The starting design is an 86-residue helical minibinder that lies against an ASCH domain-containing protein from an unclassified Caudoviricetes virus.

Target sequence: MLLHSDTITLFSRVRGARGQADTTWARHVLGGVKVEAKTAMTPGTTGDVPGHYVLLLVPKASIGALAYATPEVYQAADDRSGLIAFQPGDYFCRGEHDWAEYDALCKATECHRITSCAWFPLIAHFEVTAS

Starting design: SRRRRAREQIARALRFLDYYVIRNSGGDFSRGEKEEIVRDFIRAAREAGIPEDLIREGVEMLLAALDPERYAEFERRLEEAKRRAR

Backbone model:
């Protein structure tokens, strides 16, 4: 178990039913994670241009009894109740929040949109990148 | 190569353990916690197809990392491993 750690709320997209416009969301509160603001340099016309992104470090213990699923497996599953995914287009926010707070947090840029996730098995953890 | 990838995987795992687990926890693990960490590391390394001699090297570093009296040794070995990975 990690000490001196962050808590985040993950909002994962679930595809809408056929013929519906709306996407539904799954919500998970994860403790023992670490949220780090990062700077990346990208080439520009006159030199490198700094960009900011967020790295979320998720130890395997932080997902508890949930089973990790790749985005493809997660979206195809009939029953997602025991699954968790870190999908491109998912969001997380620092702290514990419910759906009533989600929209306000995203408008205030306190939610981070996930761009990628990598799994590292040896000392088991996920590295999740977001904007 | 397969062996270079394996060394990189091990070094990355040990850096994560050091920076985000040991330093955040204060490095005080019970015997049971240490045994579980080592067991899980070996299982994962075998599943990843890492050669047994490299798993043994990784376990030796892992054991040093989890022992407060050997932590300085672990840090020196990790820095050496990072230089060799270049």
């Amino acid at each position: 178990m990690l000490l001196h750690s962050d808590t985040i709320t993950l909002f994962s997209r679930v595809r809408g039913a056929r013929g519906q416009a709306d996407t539904t969301w799954a919500r998970h509160v994860l403790g023992g994670v670490k949220v780090e603001a990062k700077t990346a340099m990208t080439p520009g016309t006159t030199g490198d241009v700094p960009g900011h992104y967020v790295l979320l470090l998720v130890p395997k213990a932080s997902i508890g009894a949930l089973a990790y699923a790749t985005p493809e497996v997660y979206q195809a599953a009939d029953d997602r109740s025991g699954l968790i995914a870190f999908q491109p287009g998912d969001y997380f926010c620092r702290g514990e929040h419910d759906w009533a707070e989600y929209d306000a947090l995203c408008k205030a840029t306190e939610c981070h949109r996930i761009t990628s996730c990598a799994w590292f098995p040896l000392i088991a953890h996920f590295e999740v990148t977001a904007s | 190569s397969r062996r270079r990838r394996a060394r990189e995987q091990i070094a990355r795992a040990l850096r994560f353990l050091d920076y985000y687990v040991i330093r955040n926890s204060g490095g005080d693990f019970s015997r049971g916690e240490k045994e579980e960490i080592v067991r899980d590391f070996i299982r994962a390394a075998r599943e990843a197809g890492i050669p047994e001699d490299l798993i043994r090297e990784g376990v030796e570093m892992l054991l040093a990392a989890l022992d407060p009296e050997r932590y300085a040794e672990f840090e020196r070995r990790l820095e050496e491993a990072k230089r060799r990975a270049r």

The binder's first helix makes most of the contacts. Its Arg12 rests on target Phe120 and forms a salt bridge with Glu127. Binder Ala13, Phe16 and Leu17 gather around target Ile123, while binder Tyr20 lies across target Lys34, Glu36 and Leu57. Beyond that helix, binder Phe41, Ala44 and Ile50 meet the target's loop residue Leu122. All structures and outcomes here are model predictions, untested by experiment.

What does F16H, in the first helix, do to the starting design?

Result: The mutant is far inferior by the score. Phe16 lay against target Ile123 and His125, whereas histidine yields no reliable pose. Its smaller, more polar ring probably covers this patch poorly.

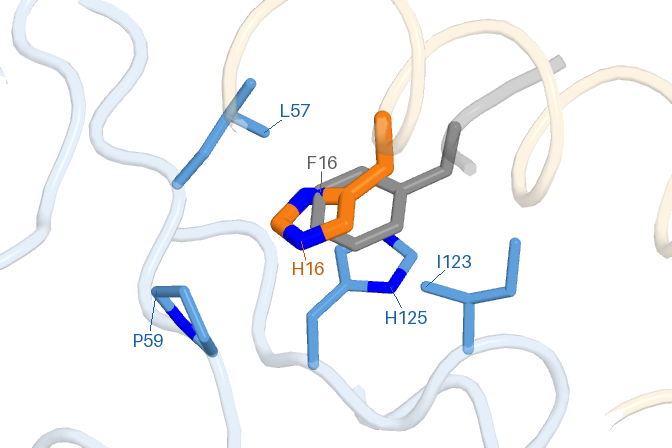
F16H near target Leu57, Ile123 and His125, with the old side chain gray, the new one orange and target residues blue. In every panel, a dashed line is a polar contact in that particular model; the text follows the consensus of the predictions, so the two can differ.

What about F16Y at the same position?

Result: This swap is predicted to boost binding greatly and is carried forward. Tyr16 keeps both phenylalanine contacts, adds target Leu57 and His4, and hydrogen-bonds to His4. The pose shifts, bringing the backbone of binder Tyr20 to target His4, Val21 to Leu3 and Phe29 to Met1. Tyrosine seems to preserve the hydrophobic ring while its hydroxyl engages the target's N-terminal segment.

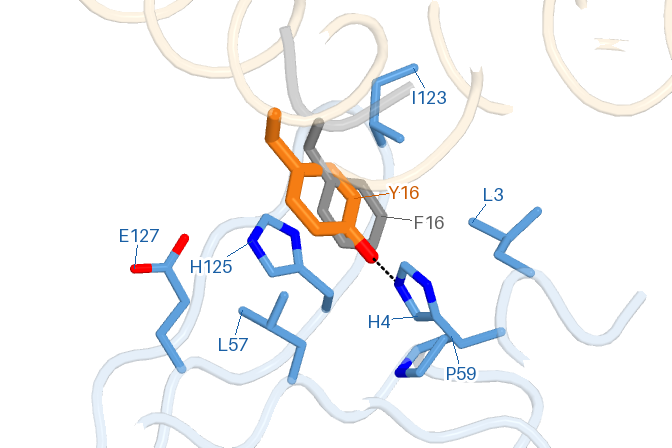
F16Y among target His4, Leu57, Ile123 and His125.

One helical turn along, how does Y20W compare with the best design so far?

Result: The two are about level, and tyrosine stays. Tyr20 touched target Leu57 and hydrogen-bonded to Lys38 and, through its backbone, His4. Tryptophan loses those bonds but spreads over target Lys34, Glu36, Leu55 and Leu57, so broader packing may compensate.

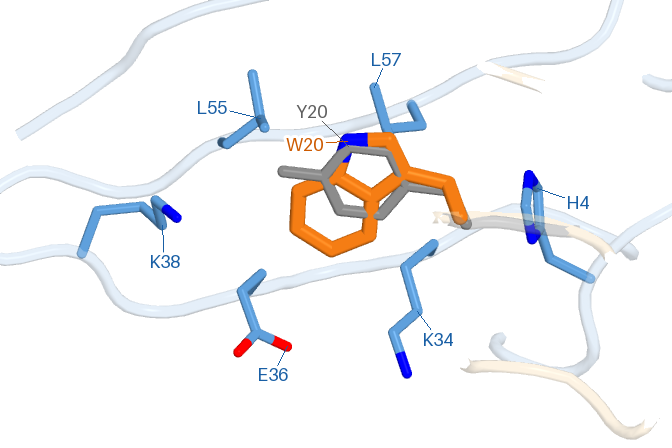
Y20W beside target Lys34, Glu36, Lys38, Leu55 and Leu57.

How does R12P/Y16R/A44L fare across the first two helices?

Result: Predicted binding is sharply diminished. No dependable pose emerges to replace Arg12's salt bridge, Tyr16's contacts or Ala44's fit against target Leu122. Proline could disrupt the helix, arginine brings charge to a largely hydrophobic patch, and leucine adds bulk, but their effects cannot be separated.

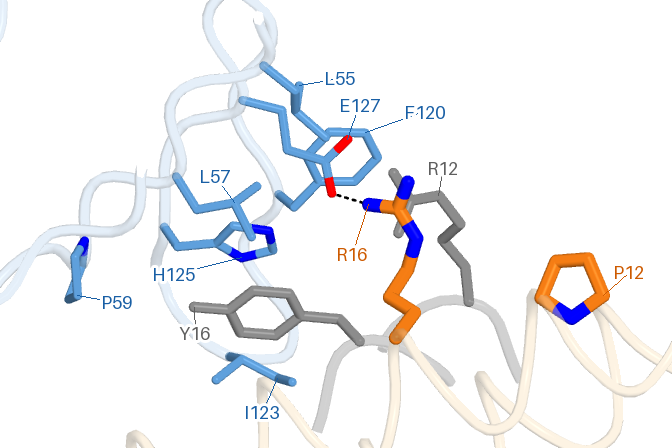
Y16R and R12P near target Phe120, Ile123, His125 and Glu127.

What happens with I10M in the first helix?

Result: By the score, the mutant is greatly inferior. Ile10 only grazed target Leu122, yet methionine leaves the placement of the binder uncertain. So faint a contact does not explain the loss.

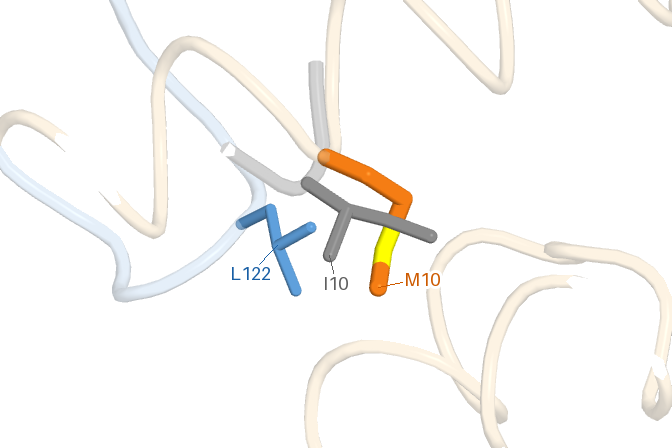
I10M near target Leu122.

And with I10K?

Result: Lysine is also predicted to diminish binding steeply, again without a trustworthy pose. Since both a nonpolar and a charged replacement fare badly, isoleucine's branched shape may support the binder's own helix packing.

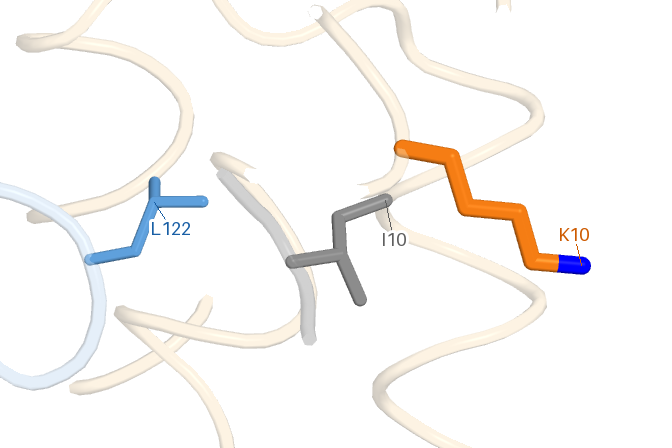
I10K near target Leu122, with the mutant laid onto the earlier design's pose.

What follows from Y20S/E36D/A44P?

Result: This mutant is much inferior by the score. Binder Ser20 bonds to target His4 but gives up Lys38 and Leu57, which binder Tyr19 picks up. Binder Asp36 loses a faint contact with target Met1. Pro44 still meets target Leu122, though binder Phe41 leaves it and Phe29 leaves Met1. Proline may distort the second helix, but no swap is isolated.

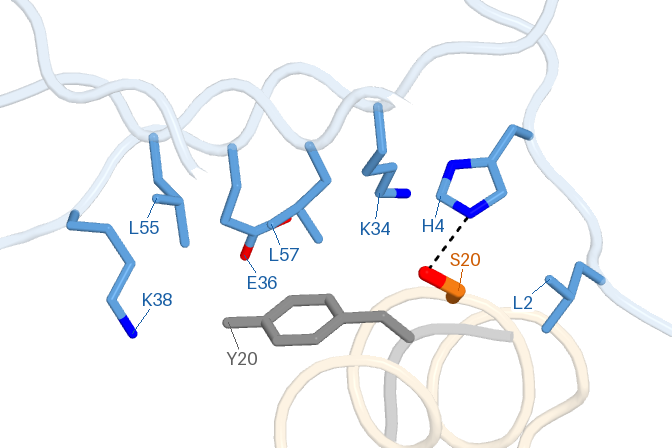
Y20S near target His4, Lys38 and Leu57.

In the third helix, what is the effect of L62W?

Result: A large drop in binding is predicted. Leu62 brushed target Ile123, while tryptophan makes no lasting target contact. The second helix gains contacts with target Met1 and Leu3, but binder Ala13 loses Ile123, Ala44 loses Leu122, and Tyr16 stops packing on His4. The bulky ring may push the helices out of position.

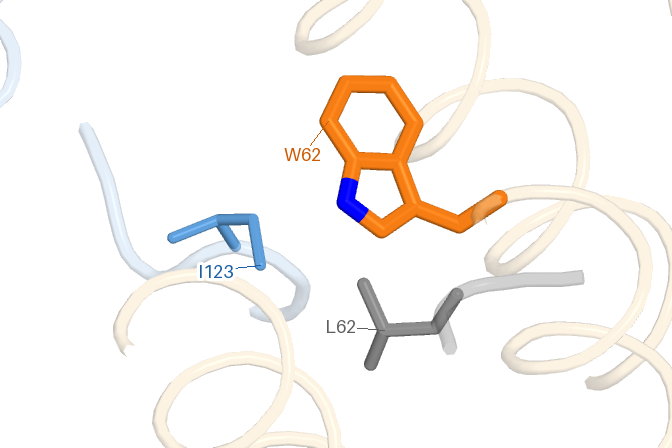
L62W near target Ile123.

How does the charge reversal R15E in the first helix compare?

Result: The score is essentially unchanged, and the swap is not kept. Neither side chain holds a contact with the target, which probably explains the tolerance.

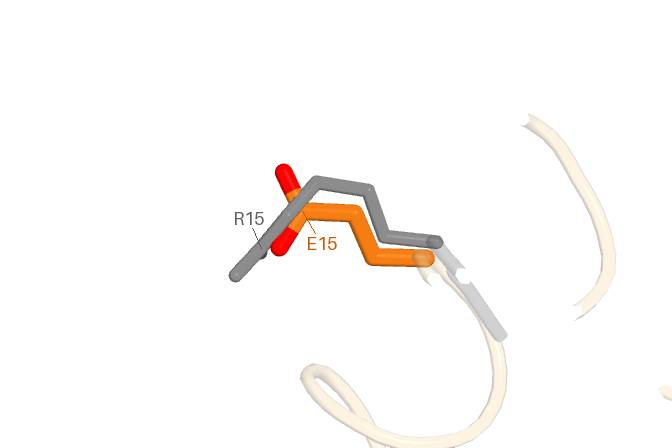
R15E, with no target residue close enough to draw.

What does E36N do in the binder's second helix?

Result: It proves far inferior by the score. Binder Glu36 only skimmed target Met1; asparagine has no stable contact, and binder Tyr16 stops packing on target His4. These small changes hardly explain the outcome, though asparagine's weak preference for helices could contribute.

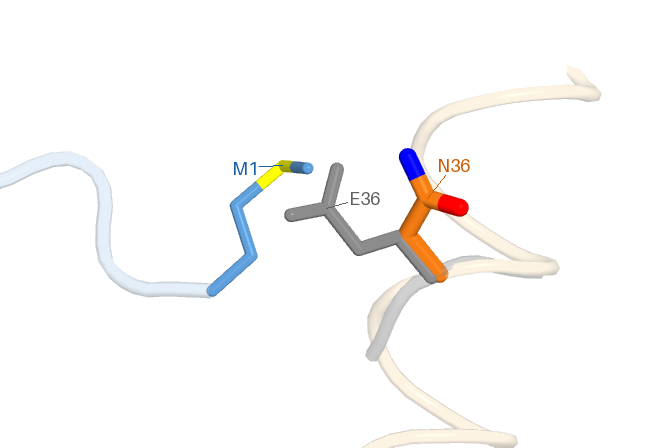
E36N near target Met1, with the old binder laid onto the new pose.

Where does E8R/Y16F/V21G, all in the first helix, stand?

Result: The combination is predicted to diminish binding. Position 8 has no steady target contact either way. Phe16 retains target Leu57, Ile123 and His125 but loses His4, and Gly21 gives up Leu3. The pose shifts, with binder Tyr19 replacing Tyr20 on target Leu57 and Phe29 leaving Met1. This fits a role for the target's N-terminal segment without singling out one swap.

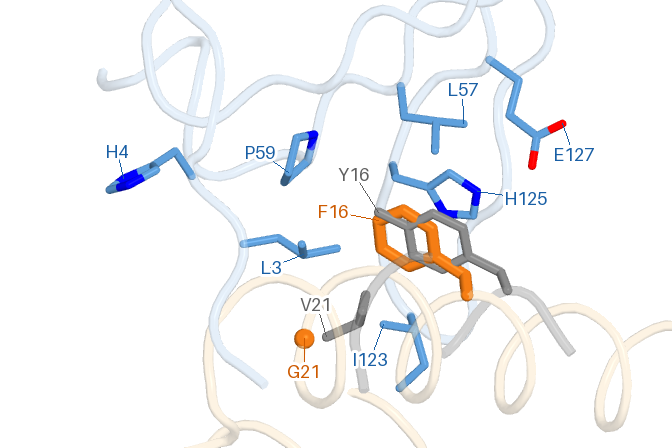
Y16F and V21G near target Leu3, His4, Leu57 and Ile123.

What comes of I50V, in the loop after the second helix?

Result: Predicted binding holds roughly steady, and isoleucine remains. The shorter valine no longer reaches target Leu122, suggesting that this contact contributes little.

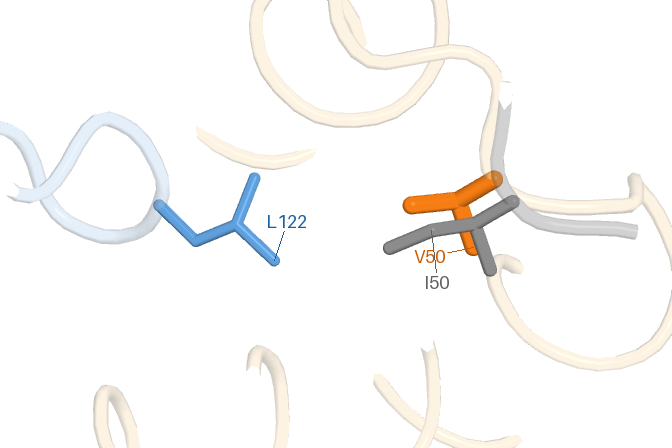
I50V near target Leu122.

How does A11V/N24D/A48E perform?

Result: It is superior by the score and becomes the best design so far. Binder Asn24 barely reached target Lys34, whereas Asp24 forms a salt bridge with it. Binder Glu48 rests on target Pro121 and Leu122, where alanine had no steady contact. Position 11 stays off the interface, and binder Tyr20 gains packing and a hydrogen bond with target Glu36. The charge pair is a plausible contributor, but the three swaps share the credit.

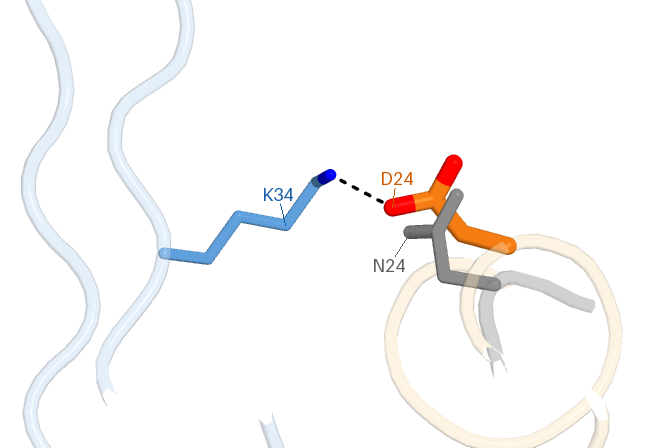
N24D beside target Lys34.

At the end of the first helix, what does S25T change?

Result: The score hardly moves, so serine stays. Both residues only graze target Leu3 and His4, and the added methyl group finds no new partner.

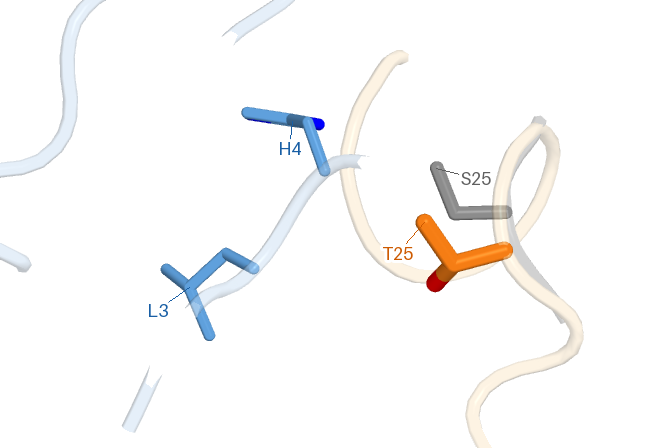
S25T near target Leu3 and His4.

What about Y71R in the fourth helix?

Result: A boost in binding is predicted, and Arg71 joins the best design so far. Neither residue steadily touches the target. Elsewhere, binder Val21 packs on target His4, Ser25 hydrogen-bonds to it, and Phe41 reaches Ile123. The effect is presumably indirect, and the contacts do not reveal how it arises.

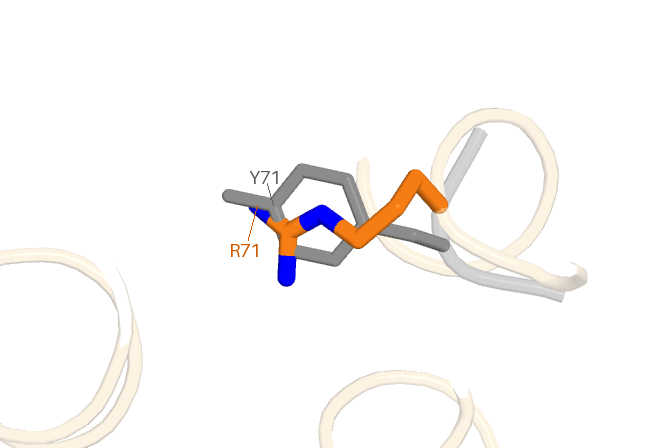
Y71R, with no target residue close enough to draw.

What is the outcome of Y16I/E33F/E48D?

Result: The mutant is markedly inferior by the score and has no credible pose. Binder Tyr16 had held target His4, Leu57, Ile123 and His125, while Glu33 met Met1 and Glu48 met Pro121. Isoleucine lacks tyrosine's ring and hydroxyl, a likely cost, though the other swaps may also matter.

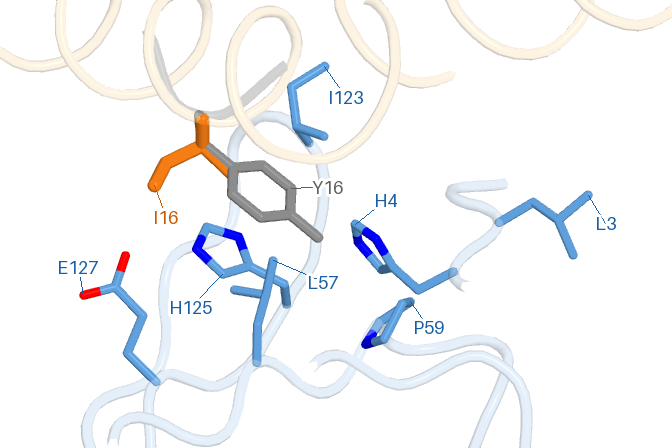
Y16I among target His4, Leu57, Ile123 and His125.

How does Y20F compare with the best design so far?

Result: Removing the hydroxyl is predicted to diminish binding. Tyr20 hydrogen-bonded to target Glu36; phenylalanine keeps Leu57 but trades Glu36 for Lys34 and Leu55. Binder Phe41 also loses target Ile123. The lost bond probably matters, and phenylalanine may lack the extra surface that let tryptophan break even earlier.

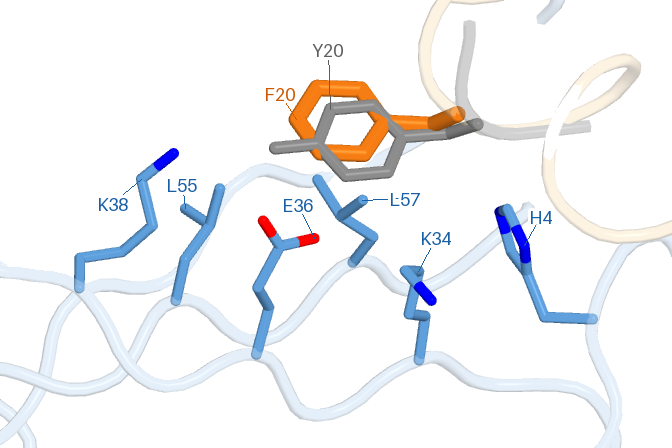
Y20F beside target Lys34, Glu36, Leu55 and Leu57.

What does E36K do in the binder's second helix?

Result: It roughly ties by the score and is not adopted. Lysine loses the faint contact with target Met1. Set beside the shorter asparagine and aspartate, this suggests that a long, helix-friendly side chain matters more here than charge.

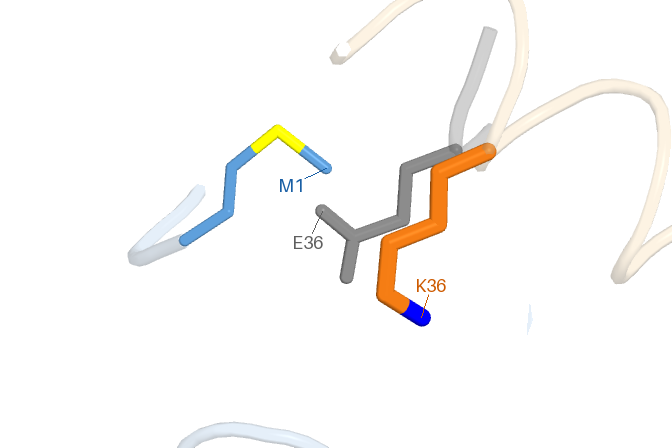
E36K near target Met1.

How does Y16L/S25Q/E33V fare?

Result: Predicted binding is greatly diminished, and no convincing pose forms. The swaps replace binder Tyr16 and Ser25, both hydrogen-bonded to target His4, and Glu33, which met Met1. Disturbing several links to the target's N-terminal segment could explain the loss, but the blame cannot be divided.

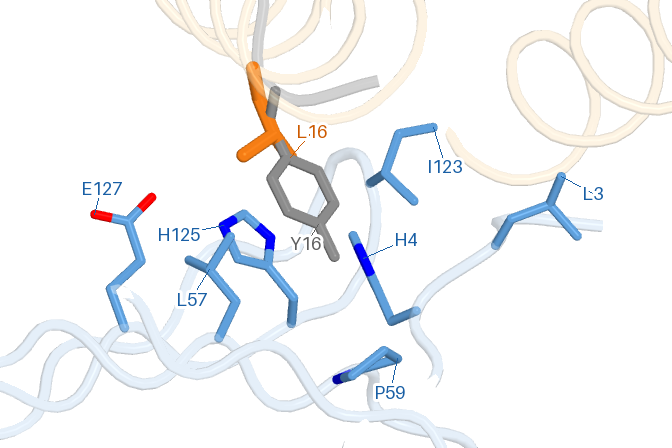
Y16L among target His4, Leu57, Ile123 and His125.

The best design overall carries A11V/F16Y/N24D/A48E/Y71R. It is far superior to the start by the score, and its interface is predicted with confidence.

Final design: SRRRRAREQIVRALRYLDYYVIRDSGGDFSRGEKEEIVRDFIRAAREEGIPEDLIREGVEMLLAALDPERRAEFERRLEEAKRRAR

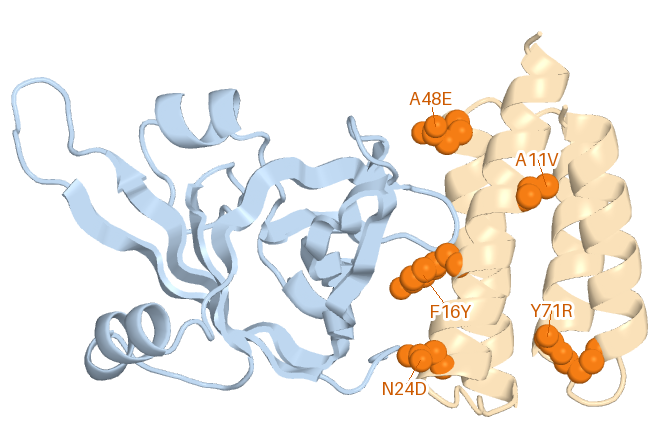
The final complex, with the target pale blue, the binder pale orange and side chains that differ from the start as orange spheres.

Against this target, the predictions favor tyrosine at binder position 16 above all, packing on target Leu57, Ile123 and His125 while hydrogen-bonding to His4. Position 20 suits a large aromatic residue with a polar group, such as tyrosine bonding to target Glu36. The preferred design flanks these rings with two salt bridges, binder Arg12 to target Glu127 and binder Asp24 to target Lys34, though neither is tested alone. Its nonpolar Ala13, Leu17, Phe41 and Ala44 surround target Leu122 and Ile123, with binder Glu48 on Pro121. Binder Val21, Ser25, Phe29, Glu33 and Ile37 hold the target's Met1, Leu3 and His4.

The predictions also favor keeping binder Ile10, Leu62 and a long side chain at 36, and placing arginine at 71, despite little direct contact. They argue against histidine at 16, phenylalanine at 20, tryptophan at 62 and asparagine at 36. On the weaker evidence of combined swaps, they also disfavor nonaromatic residues at 16 and proline in the contacting helices.